Nanobody variants against UPF0358 protein LCA_1078

The target was UPF0358 protein LCA_1078 from Latilactobacillus.

Target sequence: MMIKQETIGYMTLKSDAAKIEALLTKQFDALCLSQCPIIEEIIDTQLFGFTKEVDFAKRVRLISDQEGSQLVNELETRINQLYLEIYQTQAQNEVHRN

Starting nanobody, numbered sequentially along the chain: QVQLVESGGGLVQAGGSLRLSCAVSGRTFSIFAMGWFRQAPGKEREFVAGINLVGSSTYVADSAKGRFTISRDNAKNSVYLQMDSLKPEDTALYYCAASNLILPNLKKLERYVHYWGQGTQVTVSS

Structure prediction before any mutation:
Amino acid sequence: MMIKQETIGYMTLKSDAAKIEALLTKQFDALCLSQCPIIEEIIDTQLFGFTKEVDFAKRVRLISDQEGSQLVNELETRINQLYLEIYQTQAQNEVHRN
Amino acid sequence: QVQLVESGGGLVQAGGSLRLSCAVSGRTFSIFAMGWFRQAPGKEREFVAGINLVGSSTYVADSAKGRFTISRDNAKNSVYLQMDSLKPEDTALYYCAASNLILPNLKKLERYVHYWGQGTQVTVSS
């Protein structure tokens, strides 16, 4: 049974997105959350790089435009969720210090 | 489907003011960051100003710094661009833009725009 190159392309990009999420989780845990500009730059580096990988995969027809949009949207959603979870923890710590 | 509708454009003399509005409509309200871009004839579209959902952070392009102010009213699902001390070089089609990211790098907002408006024309006469 042969796995289509399109399926391999999509699953590879999905694996890359999971690695980015894992990396951001470690970096956000290690950083001072009051340093929003640093967090924005880290997100920009990882996410923009991923969008370029997706753009390449679309141009060589390993994935569709819709699949590319879905991959990017899913990663963006996970980044938003991760940030909100850490941001809520920071807000709780500020209240306790007062 | 999200729609962005700009308004408030028009003809104004140099030194004058305009206030652009952008209303967000559609089935989702997960628009976290908003911005304004503009495009003059024969030029590439350029960033003008951006604002995040938290509302505490804005960024205005150097060409508009001190003259333009971005603000938002989340209760009305709207974002505004107050343009003061207008110059002929501000003449352009102004686009509202929206991102689903909570904390995009506003200096690079164009990378993360998910939705564009159709634009509103601003013409500044000498």
């Amino acid at each position: 049974m042969m796995i289509k190159q399109e399926t391999i392309g999509y699953m590879t990009l999905k694996s890359d997105a999971a690695k980015i999420e894992a990396l951001l989780t470690k970096q956000f845990d290690a950083l001072c959350l009051s340093q929003c500009p640093i967090i924005e730059e880290i997100i920009d580096t990882q996410l923009f790089g991923f969008t370029k990988e997706v753009d390449f995969a679309k141009r060589v027809r390993l994935i569709s435009d819709q699949e590319g949009s879905q991959l990017v949207n899913e990663l963006e959603t996970r980044i938003n969720q991760l940030y909100l979870e850490i941001y809520q923890t920071q807000a709780q710590n500020e209240v306790h210090r007062n | 489907q999200v729609q962005l509708v700009e308004s408030g454009g028009g003809l104004v003399q140099a030194g004058g003011s305009l206030r652009l509005s952008c209303a967000v409509s559609g089935r989702t309200f997960s628009i976290f960051a908003m911005g304004w871009f503009r495009q003059a004839p024969g030029k590439e579209r350029e960033f003008v100003a951006g604002i995040n959902l938290v509302g505490s952070s804005t960024y205005v392009a150097d060409s508009a710094k001190g003259r333009f102010t971005i603000s938002r009213d989340n209760a009305k699902n709207s974002v505004y661009l107050q343009m003061d001390s207008l110059k002929p070089e501000d003449t352009a089609l102004y686009y509202c833009a929206a991102s689903n990211l909570i904390l995009p790098n506003l200096k690079k907002l164009e990378r993360y725009v998910h939705y564009w408006g159709q634009g509103t024309q601003v013409t500044v006469s000498s």

All structures and binding outcomes here were computed, and none was measured.

The first variant carried R111V in CDR3 of the starting nanobody, which served as the template. R111 formed a salt bridge with target D44 and lay against target F48. The variant came out far behind in the prediction and could not be placed reliably on the target. Short, uncharged valine probably could neither pair with the aspartate nor reach the aromatic ring.

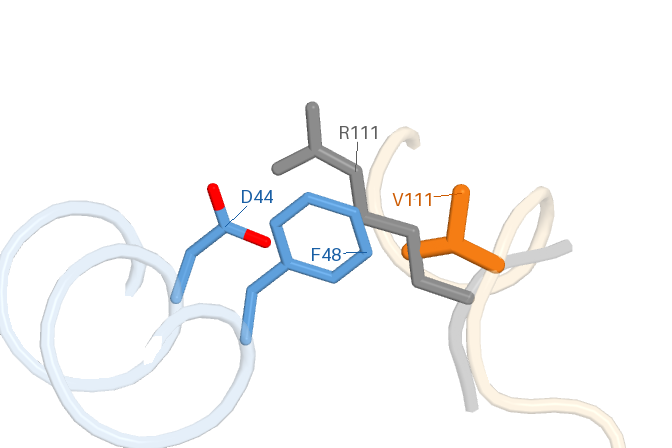
R111V laid onto the template's pose near target D44 and F48, with the old side chain gray, the new one orange and target residues blue. Throughout, dashed lines are the polar contacts of just the one model drawn; the text goes by what most predictions agree on, which may be fewer bonds.

Y112F changed the neighboring CDR3 residue, a tyrosine that hydrogen bonded to both the side chain and backbone of target D44 and rested against D44 and L47. Predicted binding was reduced. F112 still touched both residues, but the hydrogen bonds disappeared with the hydroxyl. The likely cost was giving up polar contacts with nothing to replace them.

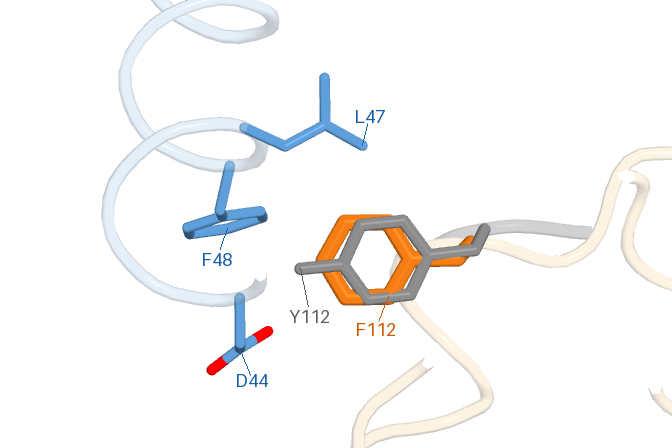
Y112F with target D44, L47 and F48.

L101H replaced a CDR3 leucine that sat against target L47 and E76. This substitution was predicted to destabilize the complex severely, and no dependable binding geometry emerged. Histidine is more polar than leucine and may have been a poor partner for the hydrocarbon side chain of L47.

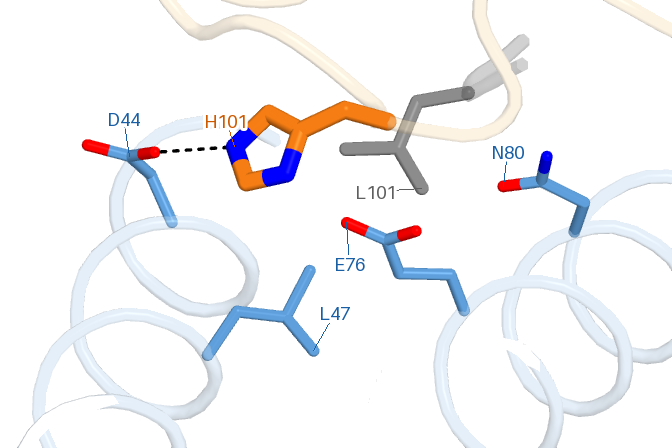
L101H with target D44, L47, E76 and N80.

I102F and N105Y were made together in CDR3. I102 contacted target N80, Y83 and L84, with a backbone hydrogen bond to N80, while N105 touched target D44. The pair underperformed badly in silico, leaving the nanobody's placement uncertain. Either aromatic ring might have crowded the interface, but their effects could not be separated.

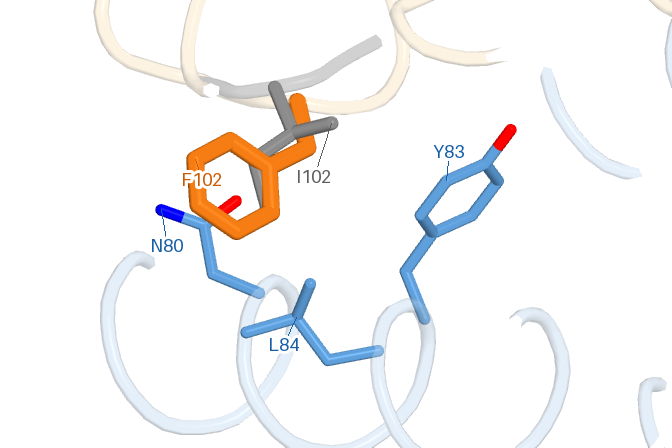
I102F with target N80, Y83 and L84.

L103K put a lysine in place of the CDR3 leucine lying against target E40 and Y83. Predicted binding was essentially unchanged, and the substitution was not kept. K103 retained both contacts and added a backbone hydrogen bond to Y83. Elsewhere, nanobody K108 gained a salt bridge with target D44, while N105 lost contact with that residue. Lysine's long hydrocarbon stem probably stood in for leucine, and its charge formed no salt bridge with E40.

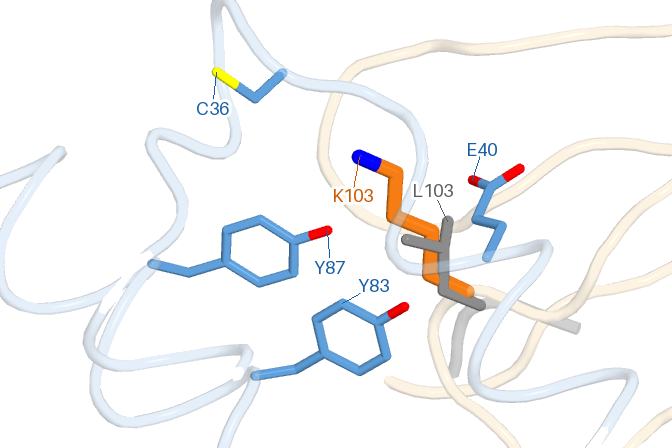
L103K with target C36, E40, Y83 and Y87.

I102P altered, on its own, the isoleucine that met target N80, Y83 and L84. It fell far behind the template in the prediction, with no trustworthy model of the complex. Proline restricts the backbone and lacks an amide hydrogen, so it may have disturbed the hydrogen bond to N80 as well as the side chain's fit.

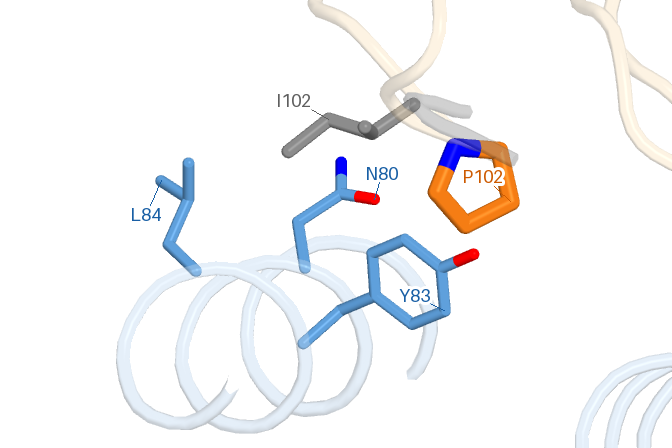
I102P with target N80, Y83 and L84.

I102R placed arginine at the same site beside target N80, Y83 and L84. Predicted binding dropped sharply, and the binding mode was unresolved. None of those target residues offers a negative charge to balance arginine. Together with the proline result, this suggested that the site suited a nonpolar side chain on an unrestricted backbone.

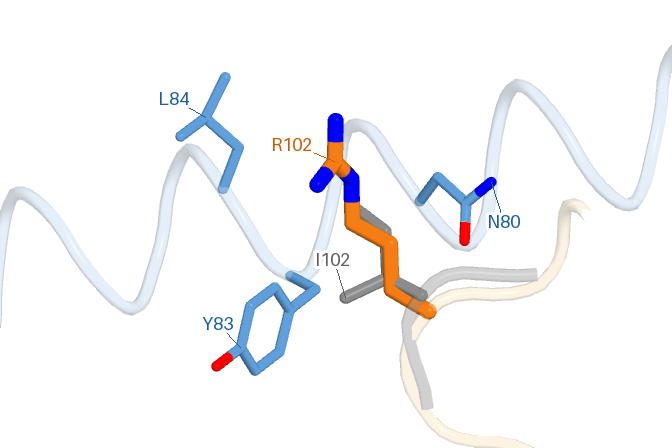
I102R with target N80, Y83 and L84.

R111H exchanged the arginine that paired with target D44 and touched F48. The variant underperformed in silico, though less severely than R111V. H111 kept the F48 contact but lost the salt bridge. Its ring apparently preserved some of the packing, while a shorter, mostly neutral side chain could not replace arginine's charge pairing.

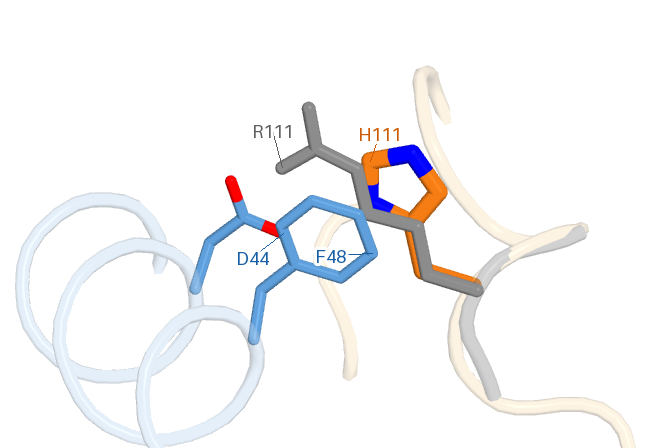
R111H with target D44 and F48.

L103V and P104L changed adjacent CDR3 residues. L103 lay against target E40 and Y83, whereas P104 only grazed E40. Together they were predicted to destabilize the complex greatly, and the modelled docking was unreliable. Shortening residue 103 could have weakened packing, and removing proline could have loosened the loop, but neither was tested alone.

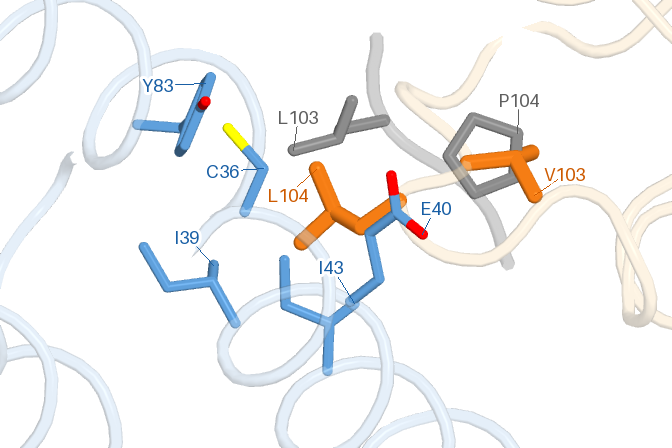
L103V and P104L laid onto the template's pose near target C36, I39, E40, I43 and Y83.

R111T put a small polar residue where arginine had engaged target D44 and F48. It came out far behind in the prediction and yielded no convincing bound arrangement. Threonine is shaped much like valine, and its hydroxyl evidently did not compensate. The substitutions at 111 were consistent with a need for both reach and positive charge.

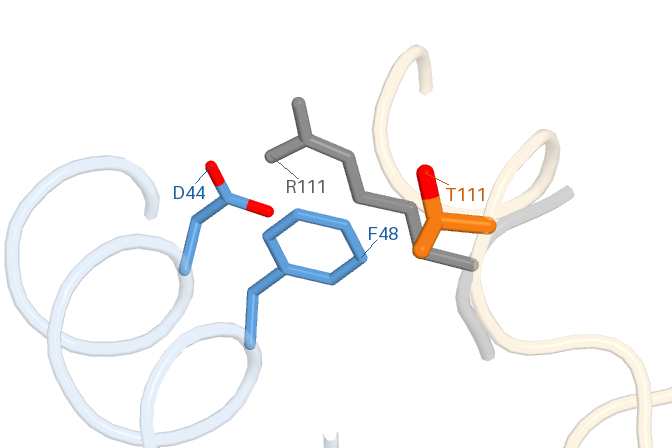
R111T laid onto the template's pose near target D44 and F48.

L101S and L103R replaced the leucine touching target L47 and E76 and the leucine touching target E40 and Y83. Predicted binding was greatly reduced, and the complex could not be modelled with confidence. Since lysine had been tolerated at 103, the loss of nonpolar bulk at 101 was a plausible cause, although a contribution from arginine could not be excluded.

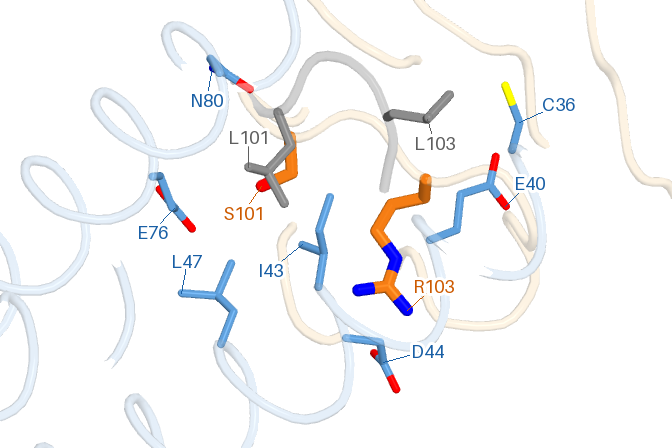
L101S and L103R laid onto the template's pose near target C36, E40, I43, D44, L47, E76 and N80.

Y112R replaced the tyrosine that hydrogen bonded to target D44 and leaned on L47. This variant came out ahead in the prediction and became the template. R112 gave up the D44 contacts but stayed against L47, and it formed a hydrogen bond to target T51 and a salt bridge with target E76. Unlike phenylalanine, arginine supplied new polar interactions, which probably more than repaid those lost.

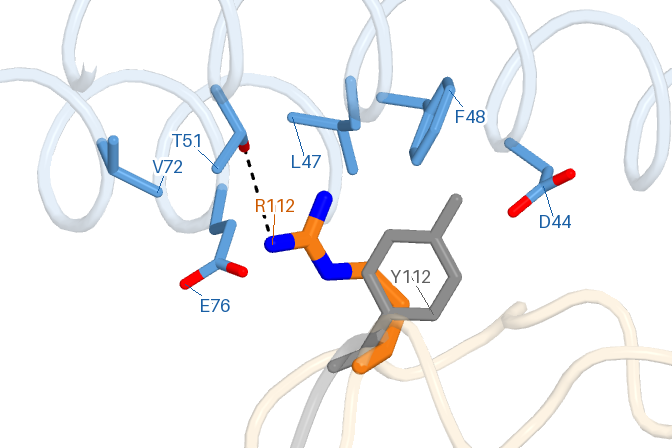
Y112R with target D44, L47, F48, T51, V72 and E76.

G55R added a side chain in CDR2, where glycine had made no consistent contact with the target. The substitution was predicted to stabilize the complex and was carried forward with R112. R55 formed a salt bridge with target E40. The gain likely came from letting another loop reach the acidic surface that CDR3 already touched.

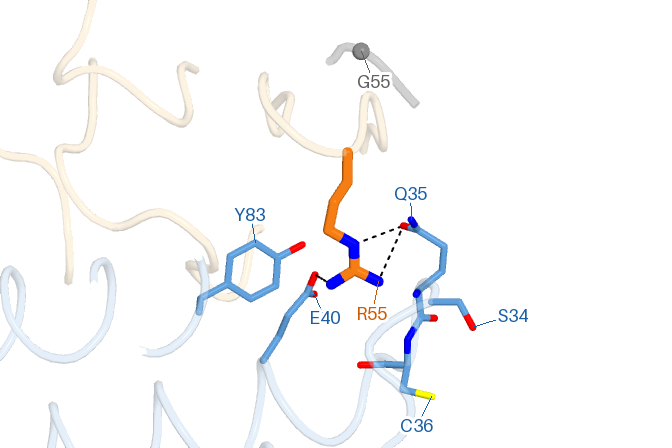
G55R with target S34, Q35, C36, E40 and Y83, with the old binder laid onto the new pose.

R55K and L101F were then combined. In the template, R55 paired with target E40, and L101 contacted target L47, E76 and I79. The variant outperformed the template in silico, and both substitutions were kept. K55 preserved the salt bridge, while F101 held the leucine's contacts and also reached target I43. Elsewhere in CDR3, L103 gained contact with target F28, K107 formed a salt bridge with target E41, and K108 settled against target D44. The larger ring may have filled a mostly nonpolar site more fully, but the gain could not be assigned to either substitution alone.

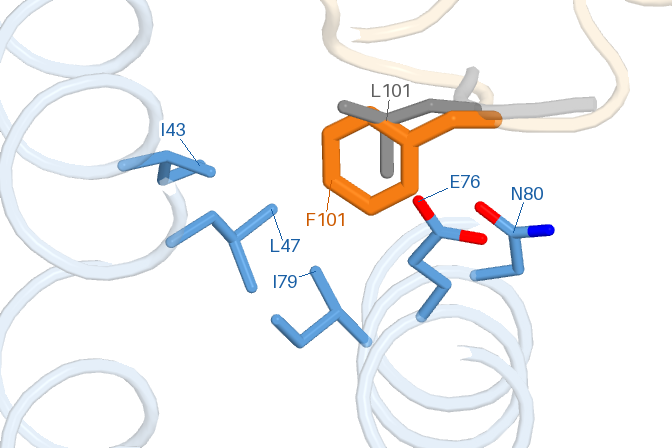
L101F with target I43, L47, E76, I79 and N80.

F101V shortened the side chain that now spanned target I43, L47, E76 and I79. Predicted binding fell steeply. V101 touched only L47 and E76, and the recently gained contacts of nanobody L103, K107 and K108 disappeared, although nanobody F32 picked up target N80. Valine was probably too small to fill the site and hold the rest of the loop in place. With the histidine result, this pointed to a need for both size and hydrophobicity.

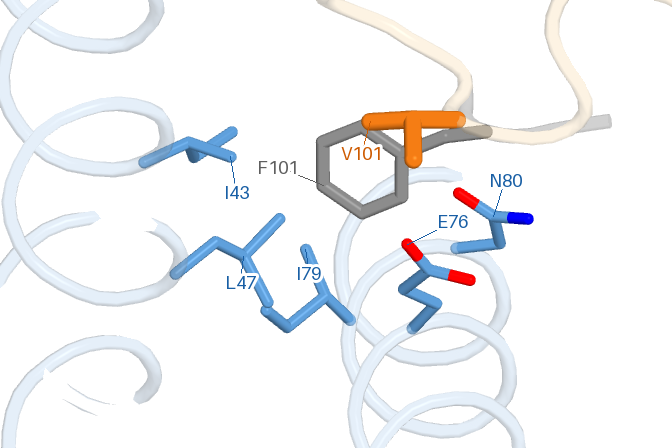
F101V with target I43, L47, E76, I79 and N80.

R112G removed the side chain that lay against target L47 and paired with E76. The prediction put this variant far behind. G112 made no persistent target contact, and the nanobody also lost the contacts of L103 with target F28 and K108 with target D44. Those more distant losses suggested that residue 112 helped seat CDR3, though glycine's flexibility could also have contributed.

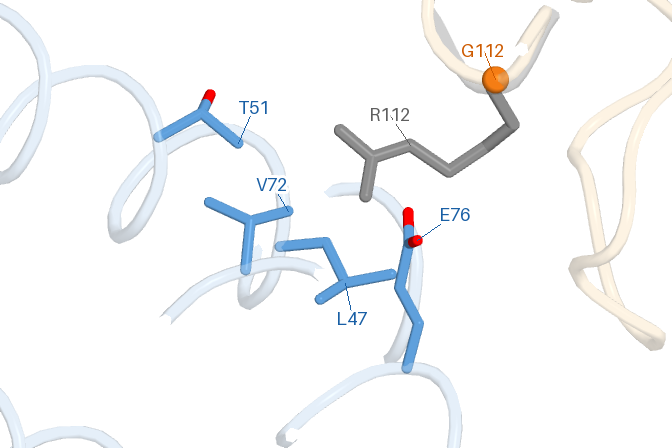
R112G with target L47, T51, V72 and E76.

L103G was paired with R112Y. L103 contacted target F28, E40, I43 and Y83, while R112 touched target L47 and formed the E76 salt bridge. This combination underperformed the template by a wide margin in silico. G103 only brushed target N80 and Y83, and Y112 regained its original contacts with D44 and L47 in place of the salt bridge. Nanobody N105 gained a hydrogen bond to target E41 and K108 a salt bridge with D44, while K107 lost its pairing with E41. Tyrosine had already trailed arginine at 112, and the lost packing at 103 probably added to the cost, although their shares were unknown.

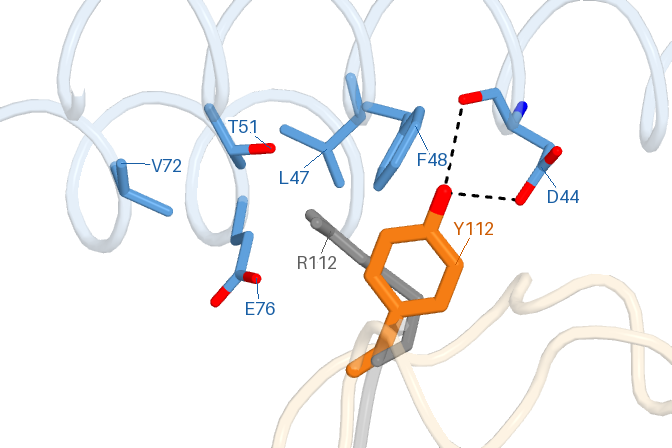
R112Y with target D44, L47, F48, T51, V72 and E76.

The best design overall carried G55K, L101F and Y112R relative to the starting nanobody. Its interface was modelled with confidence, and its predicted binding was greatly improved.

Final sequence: QVQLVESGGGLVQAGGSLRLSCAVSGRTFSIFAMGWFRQAPGKEREFVAGINLVKSSTYVADSAKGRFTISRDNAKNSVYLQMDSLKPEDTALYYCAASNFILPNLKKLERRVHYWGQGTQVTVSS

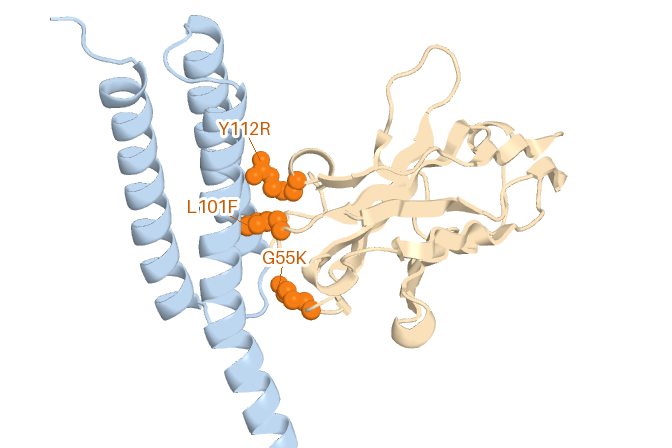
The final complex, with the target pale blue, the nanobody pale orange and the side chains that differ from the start as orange spheres.

Overall, the predictions favored a hydrophobic stretch of CDR3 set against the target's helices, flanked by positive side chains that reached its acidic residues. Nanobody position 101 suited a large nonpolar residue, with phenylalanine covering target I43, L47, E76 and I79 in the best design. Position 102 did best as isoleucine against target N80, Y83 and L84, where its backbone and that of N100 hydrogen bonded to N80. Position 103 accepted leucine or, in the starting design, lysine along target E40 and Y83.

Around this core, the predictions favored arginine at 111 for target D44 and F48, arginine at 112 for target E76 and L47, and lysine or arginine at 55 for target E40. Nanobody K107 also paired with target E41, and H114 hydrogen bonded to target E76, though neither was varied. Positive charge appeared to help only where it found an acidic partner. The changes to avoid, by these predictions, were small or polar residues at 101, proline or arginine at 102, shorter uncharged residues at 111, and side chains at 112 that could make no polar contact.